# Editing an antibody Fv against a bacterial DUF6881 domain-containing protein

Target, a bacterial DUF6881 domain-containing protein: MRYLKTHWHHDHPDEPVLIYSEIDADRAETRKVEVYRDGRHDWADERESTGSTFLAEVDMPDDEEFAAIAADPEFSPEWIERAEFEQAWAKARER

Starting Fv, numbered sequentially along each chain: VH: QVQLVQSGAEVKKPGASVKVSCKAFGYTSTFDISHWVRQAPGQGLEWVGWIVLILRSTNYAQKFQGRVTMTRDTSISTAYMELSRLRSDDTAVYYCARKHIPMKSQAIWGQGTMVTVSS VL: DIQMTQSPSSVSASVGDRVTIACRASESVTKALNWYQQRPGKAPQLLIYAAKFLQSGVPSRFSGSGSGTDFTLTINSLQPEDFATYYCQQFRRKSPTFGGGTKLEIK

Predicted structure:
Amino acid sequence: MRYLKTHWHHDHPDEPVLIYSEIDADRAETRKVEVYRDGRHDWADERESTGSTFLAEVDMPDDEEFAAIAADPEFSPEWIERAEFEQAWAKARER
Amino acid sequence: QVQLVQSGAEVKKPGASVKVSCKAFGYTSTFDISHWVRQAPGQGLEWVGWIVLILRSTNYAQKFQGRVTMTRDTSISTAYMELSRLRSDDTAVYYCARKHIPMKSQAIWGQGTMVTVSS
Amino acid sequence: DIQMTQSPSSVSASVGDRVTIACRASESVTKALNWYQQRPGKAPQLLIYAAKFLQSGVPSRFSGSGSGTDFTLTINSLQPEDFATYYCQQFRRKSPTFGGGTKLEIK
């Protein structure tokens, strides 16, 4: 399992600004948290989801692809530890 | 608004190949998924594959594995689909559709490219 | 691959009618389901994403519901421009797949 935290820099009023991803060995997203400007957290896993959140429809990035994303000013990606993901996940599930 | 313009209609013989282009105009991001979907005359929609434009990451429907190649040229905002060893049941309109990866609601379609395969 | 089954394959209705179109997946797709509208001679257009959320510019007479394997598209008070073919599409895993389509014809 790898964990990715992506800041998404945009002006859309109804899209998330921060995305947390749990990624398996096959580069599939298995859990996701989306955080909105107003602090709302939505989540998805392989069974359920809240709001408009859904698991990624394409492969999640490897290290080479991460570098390409990091070079784009629209995004600020960061590989994180499981503990940071689990904190975001727990907060999203409190609702 | 992003607009997708596809290459023109093609007539091919069985055994040949076709390469369809899909160029984006307006605001575009390199983190778009370019899907290819076909529709045989009078039939429903059939997914062919996707490519993530900034990456070389692709995924093809099983029935097209070994016959389809999806590529891109990000310098001209263009995605390509090449289908080889054509047969008559490949006759269809081929659509490209583009979606910005983190957006949930946006999907923009090209006008379609008719590919006719006949002897 | 996940099989998508739409019903009915066609429906005749009048302006002002309410129509419901069903889509069933061979296994759970959670809420990873889109609805597309295709007018004759035109490319498909996204209508509803993530089972129930309307694409920008789509009239509120359209609604979607469902999760898991069973989904519906409802059109309230049909208008002349709604006579088209409707497709569901799952995007949960592997390869996206479309339903067979539902042609909505004027009665």
């Amino acid at each position: 399992m790898r964990y990715l935290k992506t800041h998404w820099h945009h002006d859309h009023p109804d899209e998330p600004v921060l995305i947390y991803s749990e990624i398996d060995a096959d580069r599939a997203e298995t859990r996701k948290v989306e955080v909105y400007r107003d602090g709302r957290h939505d989540w998805a896993d392989e069974r359920e989801s809240t709001g408009s959140t859904f698991l990624a429809e394409v492969d999640m990035p490897d290290d080479e692809e991460f570098a390409a994303i990091a070079a784009d000013p629209e995004f600020s990606p960061e590989w994180i530890e499981r503990a940071e993901f689990e904190q975001a996940w727990a907060k999203a599930r409190e609702r | 608004q992003v607009q997708l313009v596809q290459s023109g209609a093609e007539v091919k013989k069985p055994g040949a190949s076709v390469k369809v282009s899909c160029k984006a105009f307006g605001y575009t991001s390199t983190f778009d998924i370019s899907h290819w979907v076909r529709q045989a005359p009078g039939q429903g929609l059939e997914w062919v594959g996707w490519i993530v434009l900034i990456l070389r990451s692709t995924n093809y429907a099983q029935k097209f594995q070994g016959r389809v190649t999806m590529t891109r040229d990000t310098s001209i905002s263009t995605a390509y689909m090449e289908l080889s060893r054509l047969r008559s049941d490949d006759t269809a309109v081929y659509y490209c559709a583009r979606k910005h990866i983190p957006m949930k609601s946006q999907a923009i379609w090209g006008q379609g490219t008719m590919v006719t395969v006949s002897s | 691959d996940i099989q998508m089954t739409q019903s009915p394959s066609s429906v005749s209705a009048s302006v002002g009618d309410r129509v419901t179109i069903a889509c069933r997946a061979s296994e759970s797709v959670t809420k990873a389901l889109n609805w597309y509208q295709q007018r004759p001679g035109k490319a498909p257009q996204l209508l509803i994403y993530a089972a129930k959320f309307l694409q920008s510019g789509v009239p509120s007479r359209f609604s979607g519901s469902g999760s898991g394997t069973d989904f519906t598209l409802t059109i309230n008070s049909l208008q002349p421009e709604d006579f088209a073919t409707y497709y569901c599409q799952q995007f949960r895993r592997k390869s996206p797949t479309f339903g067979g389509g539902t042609k909505l014809e004027i009665k």

All complexes here are computed models, and the binding outcomes drawn from them are predictions rather than measurements.

## Round 1: VH Lys99→Gly, Pro102→Met and Lys104→Leu

Predicted binding after VH Lys99→Gly, Pro102→Met and Lys104→Leu is tentatively unchanged. Within CDR-H3, Gly99 gives up a salt bridge to target Glu57, while Met102 covers target Trp8, Ile19 and Phe75 as proline does. Leu104 loses lysine's salt bridges to target Glu15 and Glu34, its hydrogen bond to Tyr36 and its packing against Ser52 and Phe54. Added packing by VH Phe31 and His100 may compensate. The starting design stays.

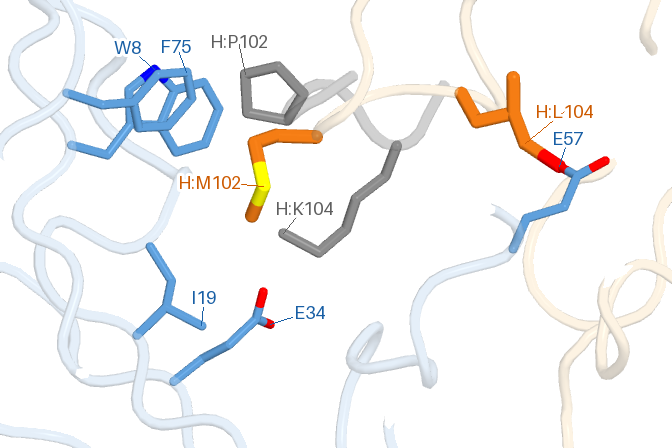
VH Lys104→Leu and Pro102→Met near target Trp8, Ile19, Glu34 and Phe75, with the old binder overlaid on the new pose (old side chains gray, new orange, target blue). The close-ups each come from a single predicted structure, whose polar contacts are dashed; some don't hold up in repeat predictions, and the text doesn't count them.

## Round 2: VH Phe31→Arg

VH Phe31→Arg is predicted to be strongly unfavorable and is dropped. In CDR-H1, phenylalanine rests against target Ile69 and Phe75. With arginine, the complex cannot be modelled reliably, so its contacts are unknown. A charged group probably suits this hydrophobic patch poorly.

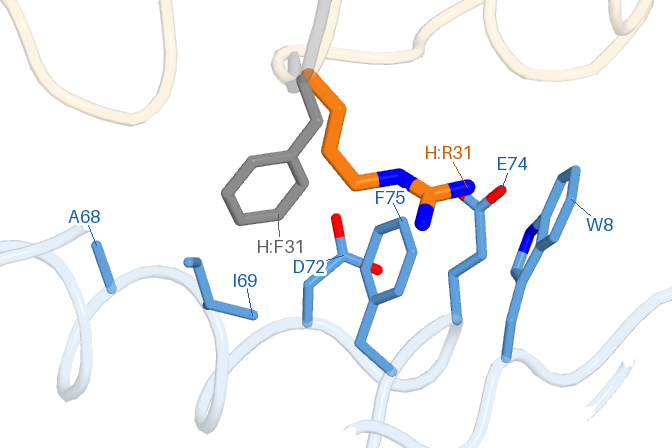
VH Phe31→Arg, overlaid on the earlier design's pose, near target Ile69, Asp72, Glu74 and Phe75.

## Round 3: VH Phe31→Ile

The VH Phe31→Ile variant and the best design so far are expected to bind about equally. Isoleucine still meets target Ile69 and Phe75, while VH Tyr27 gains a hydrogen bond to target Glu74 and VH His100 reaches target Phe75. The patch seems to need a hydrophobic partner, aromatic or not. Phenylalanine stays.

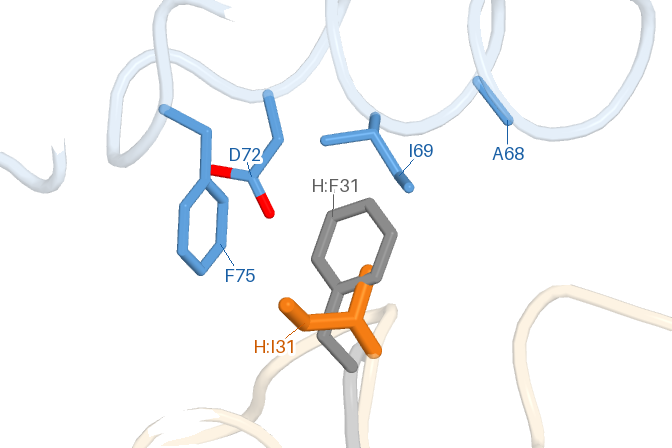
VH Phe31→Ile beside target Ala68, Ile69, Asp72 and Phe75.

## Round 4: VL Phe53→Tyr

The VL Phe53→Tyr form is predicted to perform on a par with the best design so far and is not kept. Either ring at this CDR-L2 position lies against target Gly51 and Ser52, and the added hydroxyl finds no evident partner.

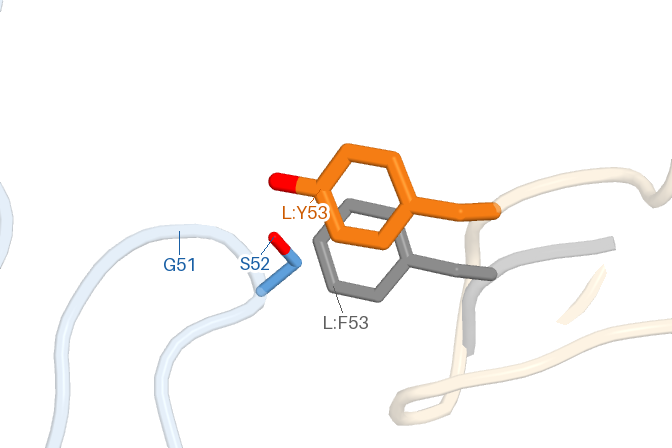
VL Phe53→Tyr beside target Gly51 and Ser52.

## Round 5: VH Lys104→Tyr

VH Lys104→Tyr gives a far worse predicted binder and is dropped. Tyrosine lies against target Phe54, Ala56 and Glu57, abandoning lysine's polar links to Glu15, Glu34 and Tyr36. VH Met103 also loses touch with target His12. Lost charge may not be the whole explanation, since leucine is tolerated alongside the other edits of round 1. The bulky ring may fit poorly where lysine's slender chain runs.

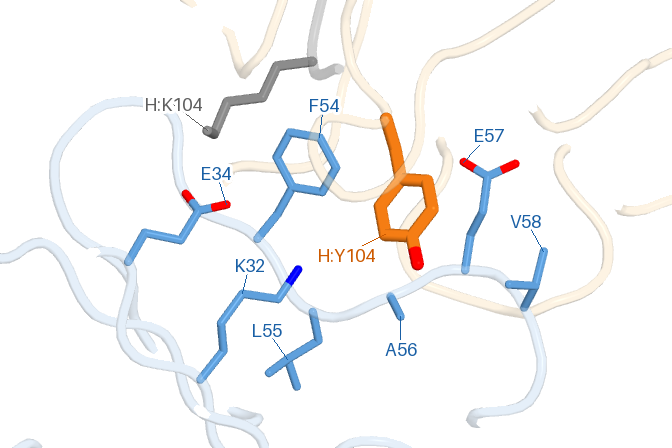
VH Lys104→Tyr among target Glu34, Phe54, Ala56 and Glu57.

## Round 6: VL Ala50→Trp

The VL Ala50→Trp variant is predicted to perform worse than the best design so far. In CDR-L2, alanine only grazes target Ser52 and Phe54. Tryptophan does press against that phenylalanine, but hydrogen bonds vanish from VH Lys104 to target Tyr36 and from VL Lys31 to the target Ser49 backbone. VL Phe53 also leaves target Gly51. The large ring apparently crowds its neighbours, and alanine stays.

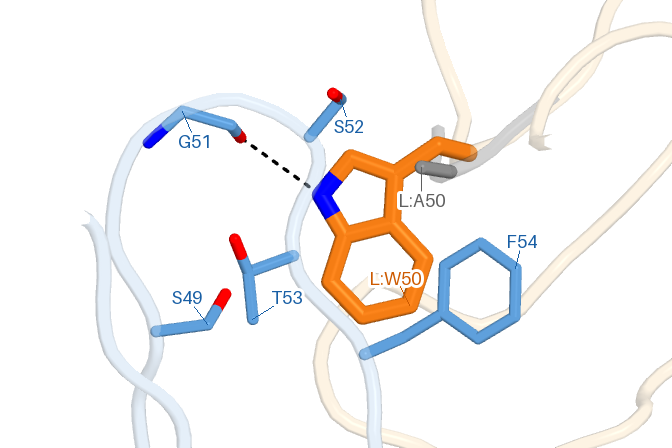
VL Ala50→Trp beside target Ser49, Gly51, Ser52 and Phe54.

## Round 7: VH Trp50→Phe, Leu55→Ile and Lys104→Val

Predicted binding after VH Trp50→Phe, Leu55→Ile and Lys104→Val is sharply reduced, and the set is dropped. Beforehand, the CDR-H2 residues Trp50 and Leu55 touch target Val58 and Glu65 respectively, and VH Lys104 pairs with target Glu15 and Glu34. The variant has no trustworthy placement on the target, so neither a contact nor a single edit can be blamed.

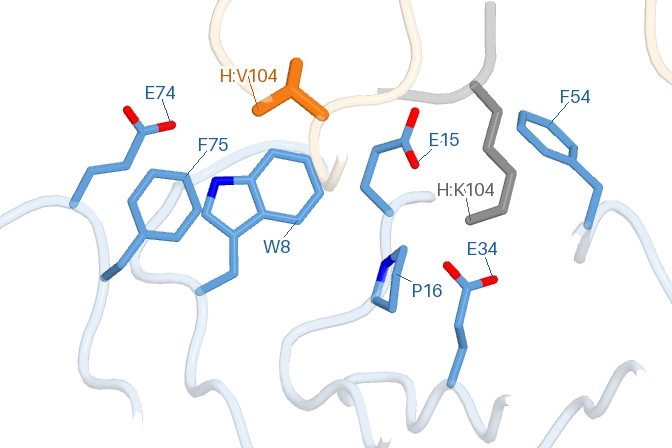
VH Lys104→Val, overlaid on the earlier design's pose, near target Glu15, Glu34 and Phe54.

## Round 8: VL Arg92→Lys

VL Arg92→Lys has essentially no predicted effect. This CDR-L3 arginine hydrogen-bonds to the backbone of target Glu46, whereas lysine keeps the charge but only brushes that residue. The bond appears dispensable, though with nothing gained, arginine stays.

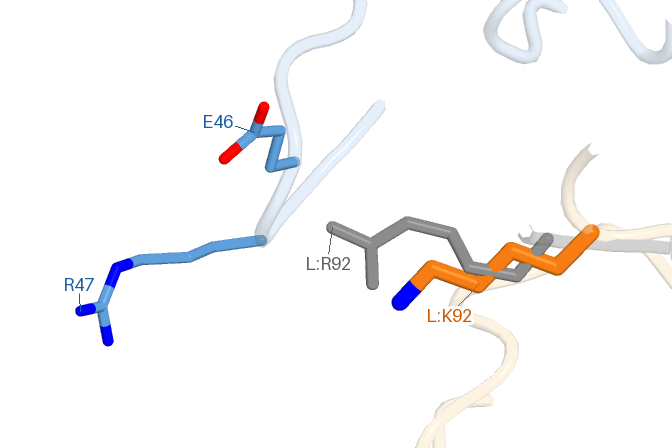
VL Arg92→Lys beside target Glu46 and Arg47.

## Round 9: VL Lys94→Arg

The VL Lys94→Arg variant is expected to bind tighter than the best design so far and is carried forward. Lysine at this CDR-L3 position has no lasting hold on the target. Arginine forms a salt bridge with target Asp59, hydrogen-bonds to the backbones of Asp26 and Arg27, and lies against Ala28, Glu57 and Val58. VH Phe31 and VL Phe91 also gain packing.

Since the charge is the same, the likely advantage is arginine's flat guanidinium group, which reaches farther and donates hydrogen bonds in several directions.

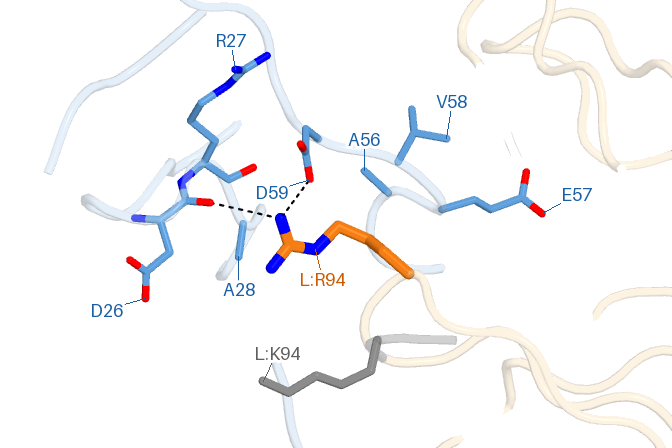
VL Lys94→Arg near target Asp26, Arg27, Ala28 and Asp59, with the old binder overlaid on the new pose.

## Round 10: VH Lys104→Tyr

With VL Arg94 in place, the VH Lys104→Tyr form is predicted to perform far worse than the best design so far. Lysine's links to target Glu15, Glu34 and Tyr36 disappear, tyrosine finds no stable partner, and the binder shifts on the target. As in round 5, the site seems unable to house the ring, and lysine stays.

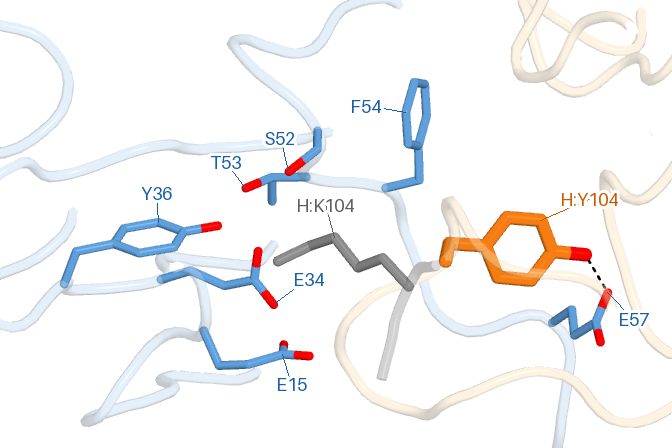
VH Lys104→Tyr near target Glu15, Glu34, Tyr36 and Phe54.

## Round 11: VL Phe91→Tyr

VL Phe91→Tyr gives a worse predicted binder and is dropped. In CDR-L3, phenylalanine touches target Phe54 and Glu57, but tyrosine keeps only the former. VL Arg94 also loses packing against target Ala28 and Glu57, as does VH Phe31 against target Asp72. A hydroxyl, harmless at VL position 53, may here disturb a close fit.

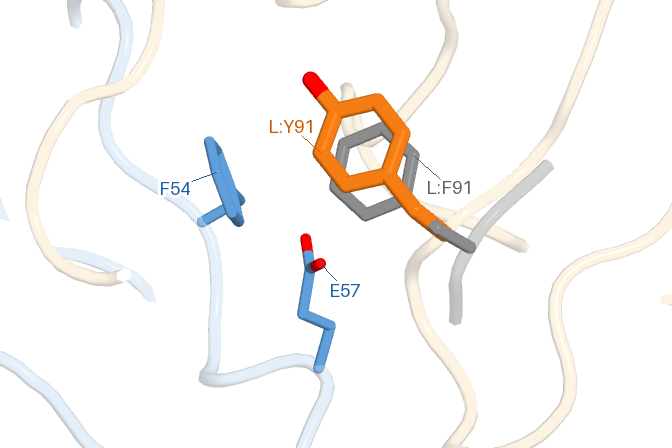
VL Phe91→Tyr beside target Phe54 and Glu57.

## Round 12: VH Pro102→Val

The VH Pro102→Val variant is predicted to outperform the best design so far and is carried forward. In the preceding model, proline touches target Trp8 and Phe75, and valine adds Ile19. VH His100 gains target Trp8, while VH Phe31 trades target Ala68 for Glu74. Valine may fill this hydrophobic patch better or relax the loop. Proline also reaches target Ile19 in the starting model, however, so that contact is an incomplete explanation.

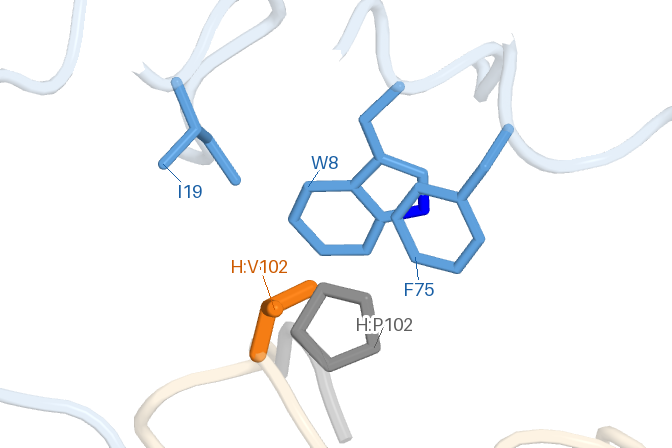
VH Pro102→Val beside target Trp8, Ile19 and Phe75.

## Round 13: VH Met103→Arg

Predicted binding after VH Met103→Arg is tentatively unchanged, so methionine stays. Arginine preserves the CDR-H3 packing against target Trp8, His12 and Glu15, adding a hydrogen bond to the histidine and a salt bridge to the glutamate. The cost of stripping water from charged groups may cancel these gains.

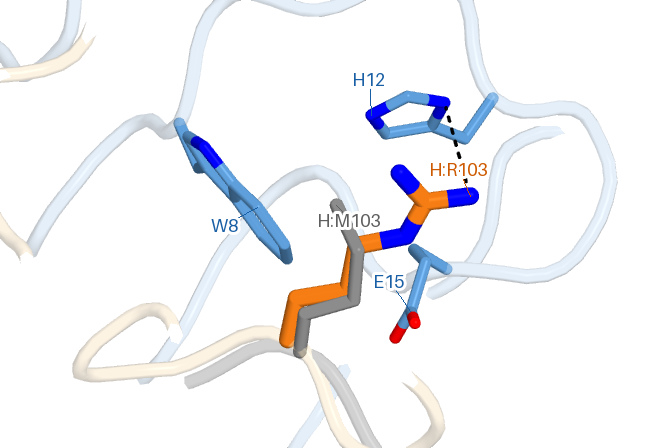
VH Met103→Arg beside target Trp8, His12 and Glu15.

## Round 14: VL Arg93→Gln

VL Arg93→Gln has essentially no predicted effect and is not kept. Although this CDR-L3 arginine pairs with target Glu46 in the starting model, it now merely skims target Glu57. Glutamine makes no persistent contact, so there seems little to lose or gain.

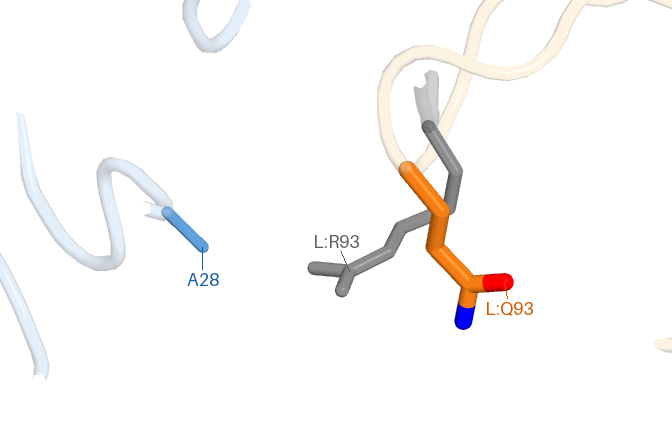
VL Arg93→Gln near target Ala28.

## Round 15: VH Lys99→Arg, VL Arg92→Thr and VL Arg94→Lys

The variant with VH Lys99→Arg, VL Arg92→Thr and VL Arg94→Lys is expected to bind about as well as the best design so far, which stays. VL Thr92 loses the backbone bond to target Glu46, and VL Lys94 lets go of target Asp26 and Asp59.

In exchange, VH Arg99 turns a glancing contact with target Glu57 into a salt bridge, VH His35 hydrogen-bonds to the same glutamate, and VL Arg93 takes over the target Asp26 backbone. Gains plausibly offset losses, though the edits cannot be weighed separately here.

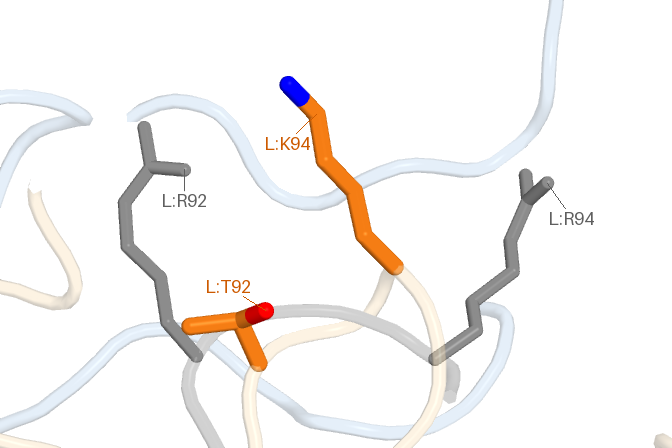
VL Arg94→Lys and Arg92→Thr, with the old binder overlaid on the new pose and no target residue near enough to draw.

## Round 16: VH Val102→Pro, VL Thr30→Val and VL Pro96→Ser

The form with VH Val102→Pro, VL Thr30→Val and VL Pro96→Ser is predicted to perform better than the best design so far, and all three edits are kept. VH Pro102 covers target Trp8, Ile19 and Phe75 just as valine does. In CDR-L1, VL Val30 extends threonine's packing on target Arg47 to Glu48. Neither residue at VL position 96 engages the target steadily, so any effect there is probably indirect.

Elsewhere, VH Ser57 gains a hydrogen bond to target Asp59 and VL Ala50 settles against target Phe54, while some VH contacts with target Glu74 and Trp8 lapse. The credit belongs to the combination, which does not show that proline itself beats valine.

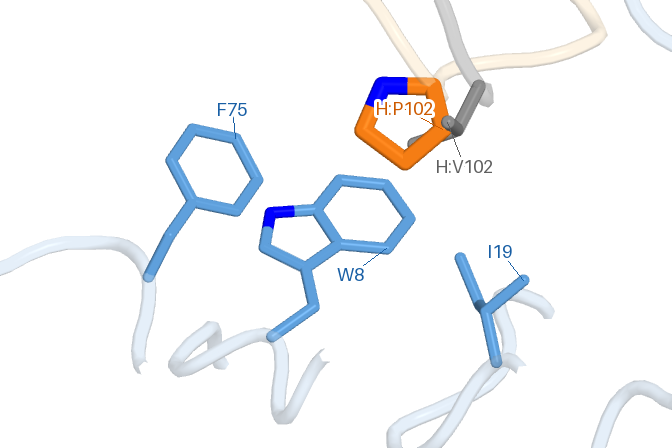
VH Val102→Pro beside target Trp8, Ile19 and Phe75.

## The resulting design and what the predictions favor

The best design overall comes from round 16: VH: QVQLVQSGAEVKKPGASVKVSCKAFGYTSTFDISHWVRQAPGQGLEWVGWIVLILRSTNYAQKFQGRVTMTRDTSISTAYMELSRLRSDDTAVYYCARKHIPMKSQAIWGQGTMVTVSS VL: DIQMTQSPSSVSASVGDRVTIACRASESVVKALNWYQQRPGKAPQLLIYAAKFLQSGVPSRFSGSGSGTDFTLTINSLQPEDFATYYCQQFRRRSSTFGGGTKLEIK

It differs from the start by VL Thr30→Val, Lys94→Arg and Pro96→Ser. Its predicted binding is far better, and its interface is modelled with confidence.

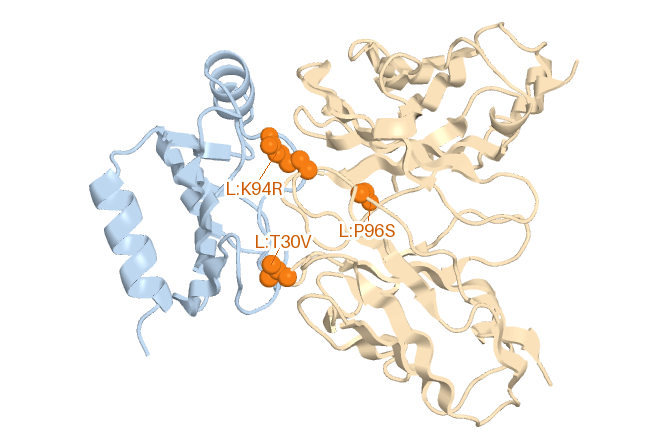
The whole final complex, target pale blue and binder pale orange, with VL Val30, Arg94 and Ser96 as orange spheres.

The predictions favor long, positive side chains facing the target's acidic residues. The clearest single gain is arginine at VL 94, which reaches target Asp59 and the Asp26 backbone. Lysine suits VH 104, beside target Glu15, Glu34 and Tyr36, and either lysine or arginine at VH 99 can pair with target Glu57. These contacts can be traded away in some combinations, and an extra salt bridge from VH 103 brings no predicted benefit.

They also favor hydrophobic side chains over target Trp8, Ile19, Ile69 and Phe75: phenylalanine or isoleucine at VH 31, and valine or proline at VH 102. Around target Phe54, they prefer a small residue at VL 50 and phenylalanine at VL 91.

The changes they disfavor are arginine at VH 31, tyrosine at VH 104 or VL 91, tryptophan at VL 50, and the combination of VH Phe50, Ile55 and Val104.